Biochemist: The target is an RES domain-containing protein from Betaproteobacteria: MRSWRIAIEDAALDRSCEGARKSGGHWHQEGCAALYAATTVELAVLETFVHTEGDDPSLVLVAIDLPDDPGLGVDMPAHCLPNGWDDLEDAGSAASFGTNFLKDCKHLYMRVPSVIVREGVNLVINPEHPAYEQVKFSILRSFSFDPRMFDRPSR

The starting minibinder is: MSFPAFFVFSFSDSSDVLISAQAFGDFLDDIESADDSELTEEDREDVEYIVDFEENYLDRAAANEDDEEAQDAFLEAFFAYARYIKRLYRR

Predicted structure:
């Protein structure tokens, strides 16, 4: 199964997830390693774009290939998630839920709804799971946002 | 047969990435339910592009990748959606 990231070129193949461990994220608490990927390229672009501060980093499109064993994944649709999982200002319940998933280490990844695009699906991948050694990272090409994503087409 | 329309991002030294207009259309359900009283002027301008695309161009863009008018409308709607979502995320 192929999933997608838009990543800074210098860190694009880093499998350690130490950046995520230091900062925490929507689905994991600080101190816990996690790898985030989108199920479609357009979702990966949107997920990256919403965090953009007007920087111009060298970005690449990365394919994240997961093993085809369906027993390695678990689905977490919205009705399975704690109240407040989609709160953008207070991720406490989502981060606790995802941290428990990572610490239980029963599955390599969980499928979760995107908090920015409700119909979108993201993966939270556990770097500590034994099957993580089968996950493959590939840089496919350089990426840049279209300038019209920042400005209206009056130009 | 139904072919999704393709959306193209510019990559500096590689082939374009194809994104389906039908998959984008599925993202728009929440936009239509937005409370107008909570929208800023910027939000209304972007939502107008998105609603116009969904109402007038989505089926054409999904059916025919060579429909330049519908593909241009798709591109503008996706960029408007991206700008709108980013503002919502940062609120």

Structural biologist: Every structure and binding effect we discuss is computed rather than measured.

Biochemist: In the binder, do histidine in place of Asp46, methionine in place of Leu75, leucine in place of Ile85 and valine in place of Arg87 reduce binding?

Structural biologist: Yes, predicted binding falls sharply, and the mutant cannot be placed reliably. Asp46 originally forms a salt bridge with target Arg152, which a mostly neutral histidine probably cannot replace. The starting design remains the incumbent.

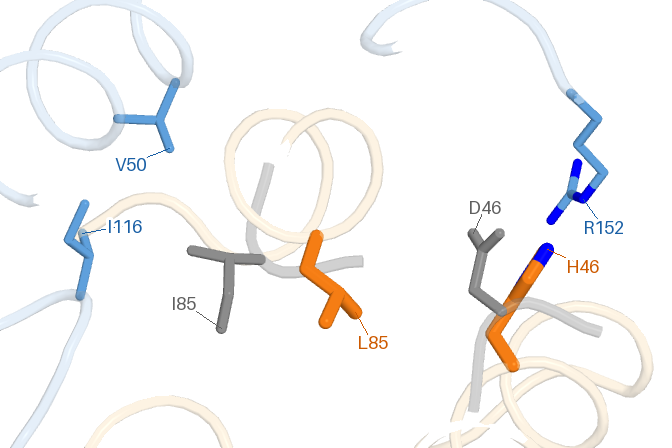
Binder Leu85 and His46 overlaid on the earlier pose near target Val50, Ile116 and Arg152, with old side chains gray, new ones orange and target residues blue. Dashes in these pictures mark polar contacts in a single prediction; the text counts only contacts that most of the models share.

Biochemist: With tryptophan in place of Phe11, leucine in place of Phe78, glutamate in place of Lys86 and histidine in place of Tyr89, does it bind more tightly than the incumbent?

Structural biologist: No; predicted binding is weaker, with no dependable pose. In the incumbent, Lys86 and Tyr89 both lie against target Val50 and hydrogen-bond nearby. Reversing one's charge and shrinking the other may undo that fit.

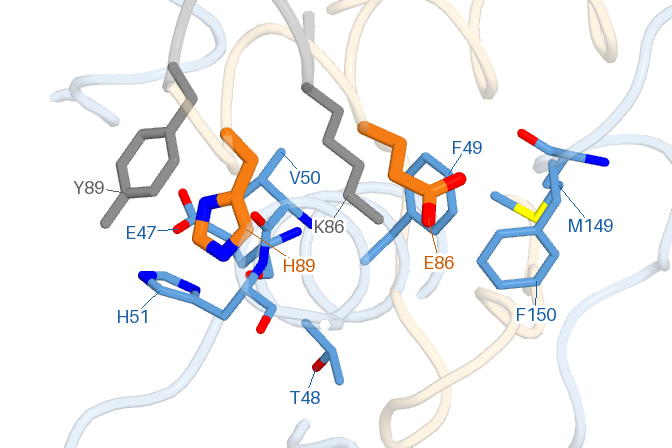
Binder His89 and Glu86 overlaid on the earlier pose near target Phe49, Val50 and His51.

Biochemist: Do serine in place of Phe7, arginine in place of Ser10, phenylalanine in place of Tyr81 and asparagine in place of Arg90 improve or spoil binding?

Structural biologist: They improve predicted binding, making this the incumbent. Phe81 keeps the tyrosine's contacts with target Leu46 and Val117, a greasy patch that plausibly needs no hydroxyl. Position 90 trades a salt bridge with target Glu53 for a hydrogen bond to target Val50's backbone. Positions 7 and 10 make no steady contact, and the pose shifts, so credit is hard to assign.

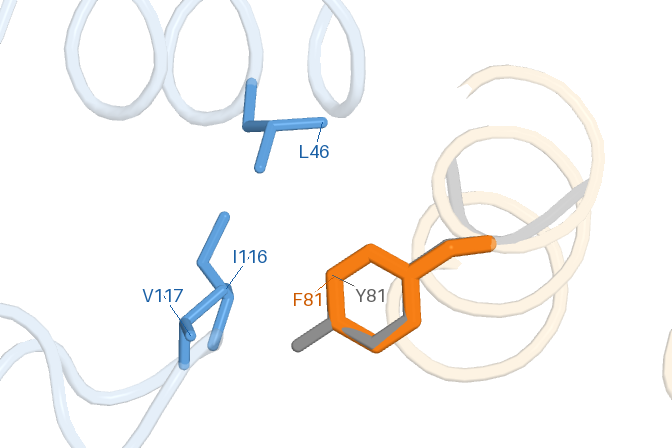
Phenylalanine in place of binder Tyr81, beside target Leu46, Ile116 and Val117.

Biochemist: Tell me whether glutamine in place of Ser15, threonine in place of Phe78, valine in place of Ala82 and valine in place of Asn90 affect binding.

Structural biologist: They seem to: modelled binding weakens greatly. Thr78 loses the ring's contacts with target Glu42 and Leu46, and Val90 loses the backbone hydrogen bond. Val82 still meets target Phe49, but the binder shifts and its Phe81 leaves the greasy patch.

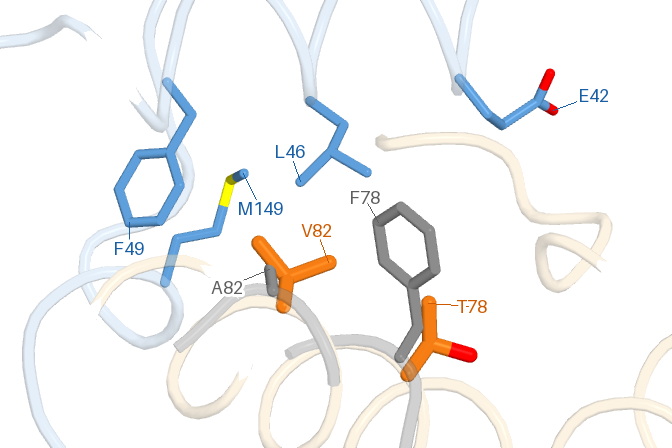
Binder Val82 and Thr78 with target Glu42, Leu46 and Phe49.

Biochemist: Are arginine in place of Phe3, isoleucine in place of Val17, alanine in place of Leu18 and isoleucine in place of Ala82 bad news for binding?

Structural biologist: Yes, very bad in the prediction. Ile82 reaches target Leu46 as well as Phe49, but binder Phe81 loses target Leu46 and binder Phe78 loses target Glu42. As with valine, extra bulk at 82 may displace its neighbours.

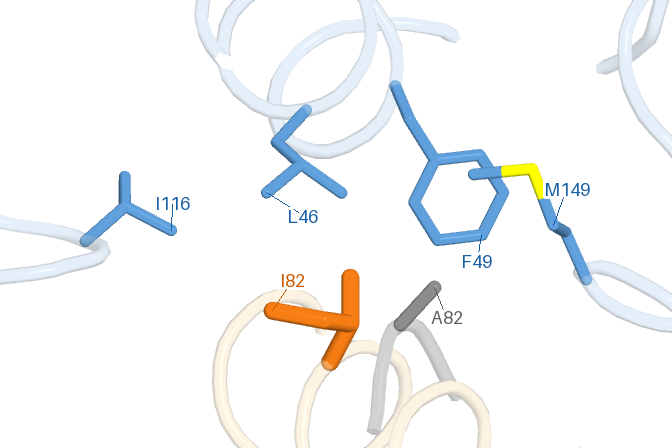
Isoleucine in place of binder Ala82, near target Leu46 and Phe49.

Biochemist: Do alanine in place of Glu45, arginine in place of Lys86, isoleucine in place of Leu88 and lysine in place of Tyr89 reduce binding?

Structural biologist: Yes, greatly, by the prediction. Arg86 adds backbone hydrogen bonds, but Ala45 cannot form a salt bridge with target Arg152, and Lys89 gives up target Val50, Ile116 and the hydrogen bond to His51. The pose shifts, and the losses apparently outweigh the gains.

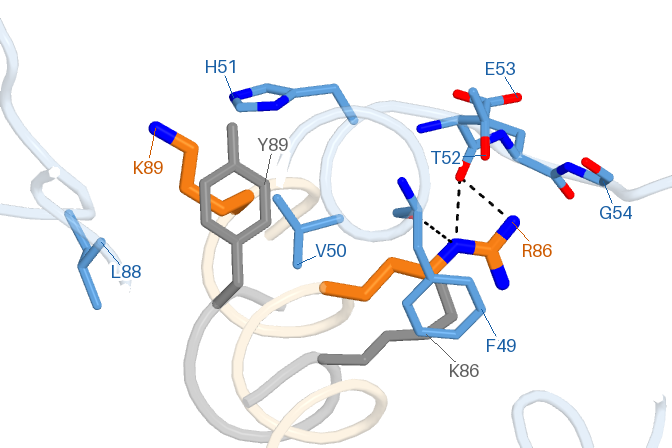
Binder Arg86 and Lys89 with target Phe49, Val50, His51 and Thr52.

Biochemist: With leucine in place of Met1, aspartate in place of Glu42, tryptophan in place of Arg83 and leucine in place of Lys86, is binding tighter?

Structural biologist: No; it is predicted to be far weaker, and the pose is uncertain. In the incumbent, Arg83 and Lys86 hydrogen-bond to the backbone of target Arg148 and Thr52, respectively. Leucine's side chain cannot do that, and tryptophan probably has the wrong shape.

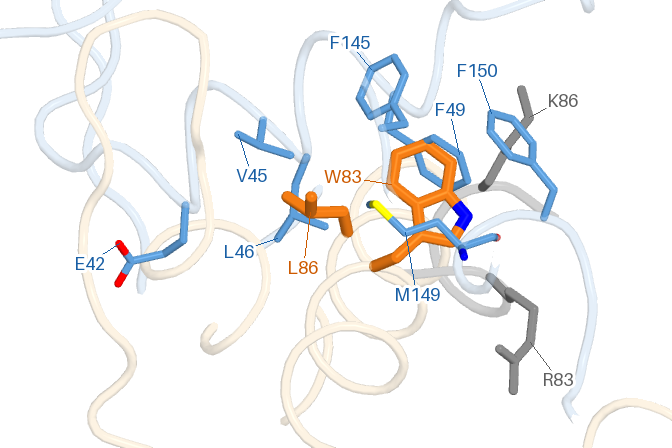
Binder Trp83 and Leu86 overlaid on the earlier pose near target Phe49, Met149 and Phe150.

Biochemist: Do isoleucine in place of Leu18, phenylalanine in place of Ile19, alanine in place of Glu76 and methionine in place of Phe79 help or spoil binding?

Structural biologist: They spoil predicted binding. In a shifted pose, Ile18 and Phe19 find hydrophobic partners, and Met79 keeps the ring's contacts with target Asp146, Arg148 and Met149. However, Ala76 loses the salt bridge to target Arg148, which may be the cost.

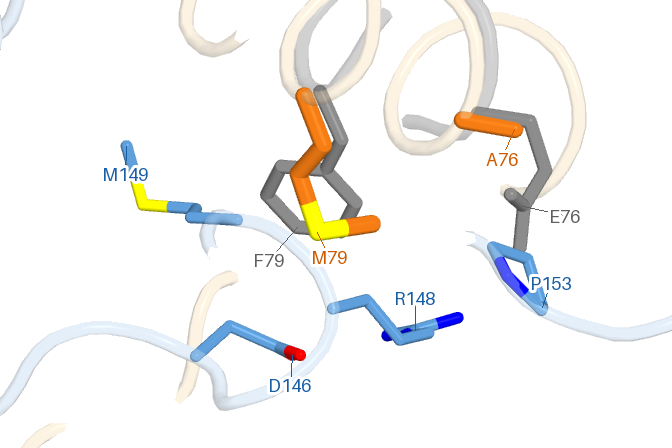
Binder Met79 and Ala76 with target Asp146, Arg148 and Met149.

Biochemist: Tell me whether histidine in place of Ser15, tryptophan in place of Asp30, glutamine in place of Arg83 and aspartate in place of Arg87 affect binding.

Structural biologist: Computed binding weakens greatly, and no trustworthy pose emerges. Both arginines sit near target Arg152, so replacing them should ease repulsion. But Arg83 also rests on target Met149 and bonds to the neighbouring backbone, which may matter more.

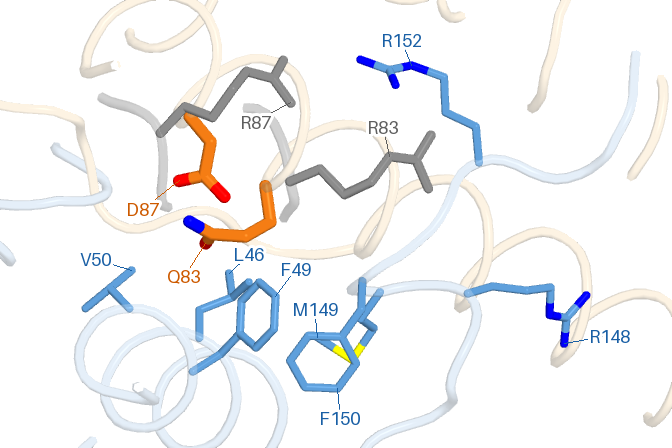
Binder Gln83 and Asp87 overlaid on the earlier pose near target Arg148, Met149 and Arg152.

Biochemist: Are valine in place of Phe9, valine in place of Leu18, serine in place of Asp46 and valine in place of Phe78 bad news?

Structural biologist: Yes, predicted binding is much poorer, with the placement unresolved. Both rings touch target Glu42 in the incumbent, and valines probably fall short. Serine also removes a charge that pairs with target Arg152.

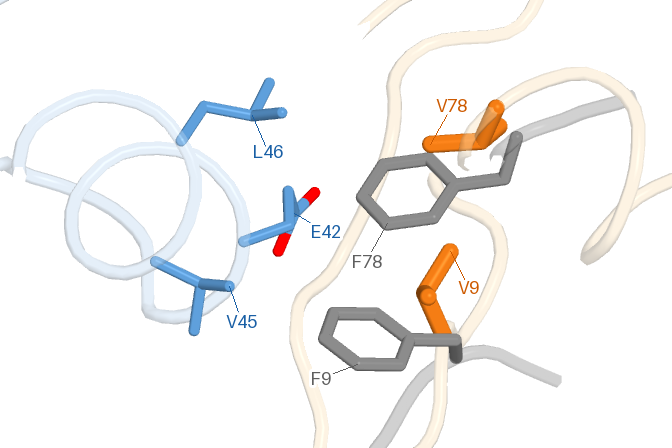
Binder Val9 and Val78 overlaid on the earlier pose near target Glu42, Val45 and Leu46.

Biochemist: Do glutamine in place of Glu42, asparagine in place of Asp46, valine in place of Phe81 and glutamine in place of Arg87 reduce binding?

Structural biologist: Yes, steeply in the prediction, leaving no credible pose. The amides at 42 and 46 keep the acids' shapes, suggesting that target Arg152 needs their charge, although shrinking Phe81 could also be responsible.

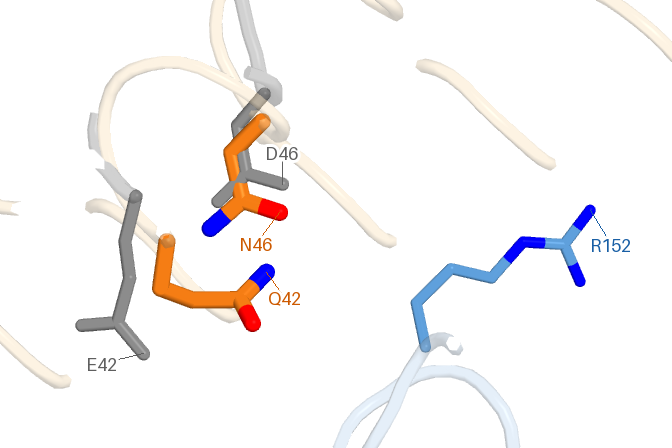
Binder Gln42 and Asn46 with target Arg152.

Biochemist: With glutamate in place of Asp16, aspartate in place of Glu42, proline in place of Phe79 and tyrosine in place of Arg83, is binding tighter?

Structural biologist: No; expected binding is far weaker, and the docking is unclear. Proline removes the ring lying against target Met149 and probably distorts the fourth helix. The shorter Asp42 may struggle to reach target Arg152.

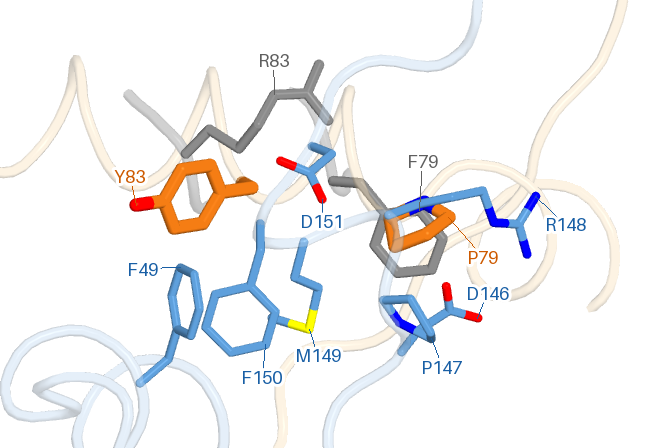
Binder Tyr83 and Pro79 overlaid on the earlier pose near target Asp146, Arg148 and Met149.

Biochemist: Do lysine in place of Ala5, glutamate in place of Asp26, tyrosine in place of Phe78 and aspartate in place of Phe81 improve or spoil binding?

Structural biologist: They spoil predicted binding badly, and no pose is convincing. Both phenylalanines cover target Leu46 in the incumbent, and burying a hydroxyl or a charge there is probably costly.

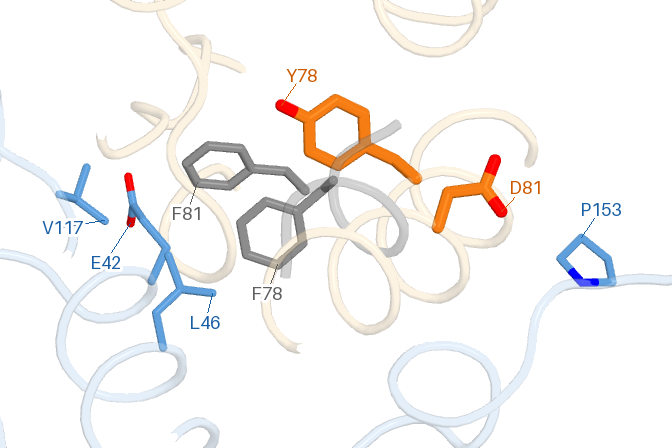
Binder Asp81 and Tyr78 overlaid on the earlier pose near target Glu42, Leu46 and Val117.

Biochemist: Tell me whether tryptophan in place of each of Glu42, Phe79 and Tyr89, with lysine in place of Arg91, affects binding.

Structural biologist: Modelled binding weakens greatly, without a reliable placement. Trp42 cannot form the salt bridge with target Arg152, and larger rings may not fit where Phe79 meets target Met149 and Tyr89 meets target His51.

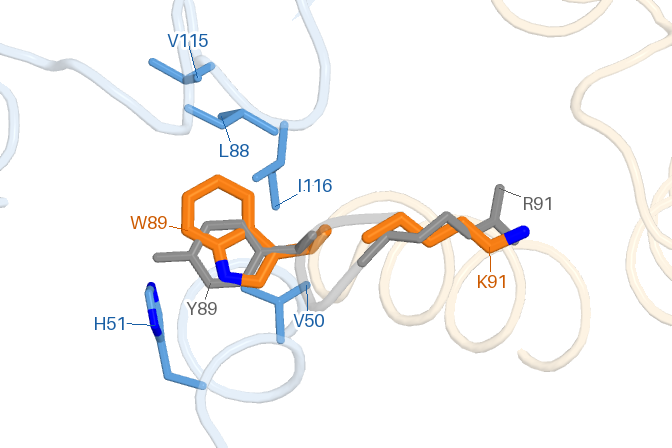
Binder Trp89 and Lys91 with target Val50, His51, Leu88 and Ile116.

Biochemist: Are proline in place of Ala23, arginine in place of Glu42, serine in place of Phe78 and alanine in place of Arg83 bad news?

Structural biologist: Yes, predicted binding is far worse, and the pose is undetermined. Arg42 would repel target Arg152, proline may kink the second helix, and the small residues at 78 and 83 probably leave target Leu46 and Met149 less covered.

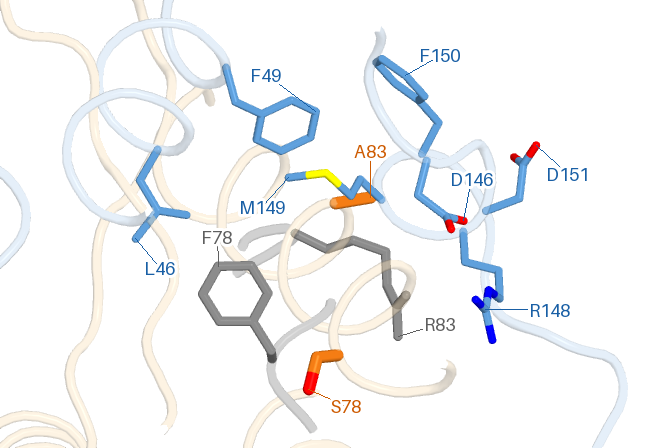
Binder Ala83 and Ser78 overlaid on the earlier pose near target Leu46, Arg148 and Met149.

Biochemist: Do glutamine in place of Ile19, asparagine in place of Ala23, glutamate in place of Asp72 and leucine in place of Ile85 reduce binding?

Structural biologist: No, predicted binding increases greatly, giving a new incumbent. Where alanine only grazes the target, Asn23 touches target Thr40 and hydrogen-bonds to target Glu42. The pose shifts, bringing binder Ser20 and Phe27 against that glutamate too. Position 85 moves from target Ile116 to Leu46, while Gln19 and Glu72 make no steady contact. The second helix's new fit may explain the gain; Leu85 also appears in the first mutant, so it guarantees nothing.

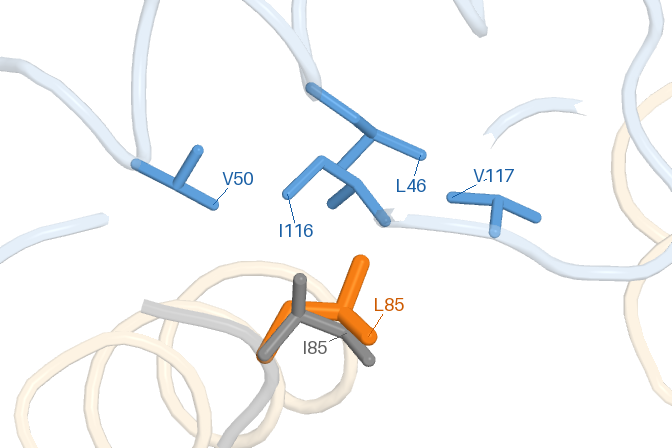
Leucine in place of binder Ile85, near target Leu46, Val50, Ile116 and Val117.

Biochemist: Which design is best overall?

Structural biologist: That last mutant, which also carries the third mutant's substitutions. Its modelled interface is confident, and its predicted binding is far better than the starting design's: MSFPAFSVFRFSDSSDVLQSAQNFGDFLDDIESADDSELTEEDREDVEYIVDFEENYLDRAAANEDDEEAQEAFLEAFFAFARYLKRLYNR

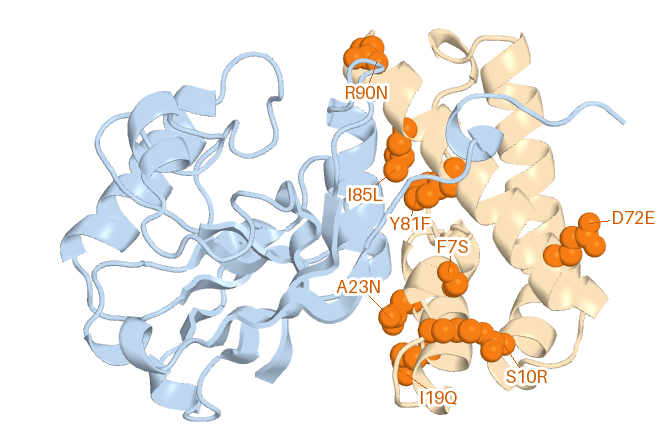
The final complex, target pale blue and binder pale orange, with side chains that differ from the start as orange spheres.

Biochemist: What does this target want from a binder?

Structural biologist: No substitution appears alone, so the lessons are inferences. The predictions favor a hydrophobic core, with binder Phe27, Phe78, Phe81 and Leu85 around target Leu46, a small Ala82 against target Phe49, and Phe79 against target Met149.

Around that, they favor acids at binder 42, 45, 46 and 76, on the side facing target Arg152 and Arg148, though only 45 and 46 keep steady salt bridges in the final model. Binder Ser20 and Asn23 supply hydrogen bonds to target Glu42, Arg83 and Lys86 bond to the target's backbone, and Tyr89 bonds to target His51.

They disfavor neutralizing those acids, shrinking the core rings or making them polar, enlarging position 82, replacing Arg83, and putting proline in the contacting helices.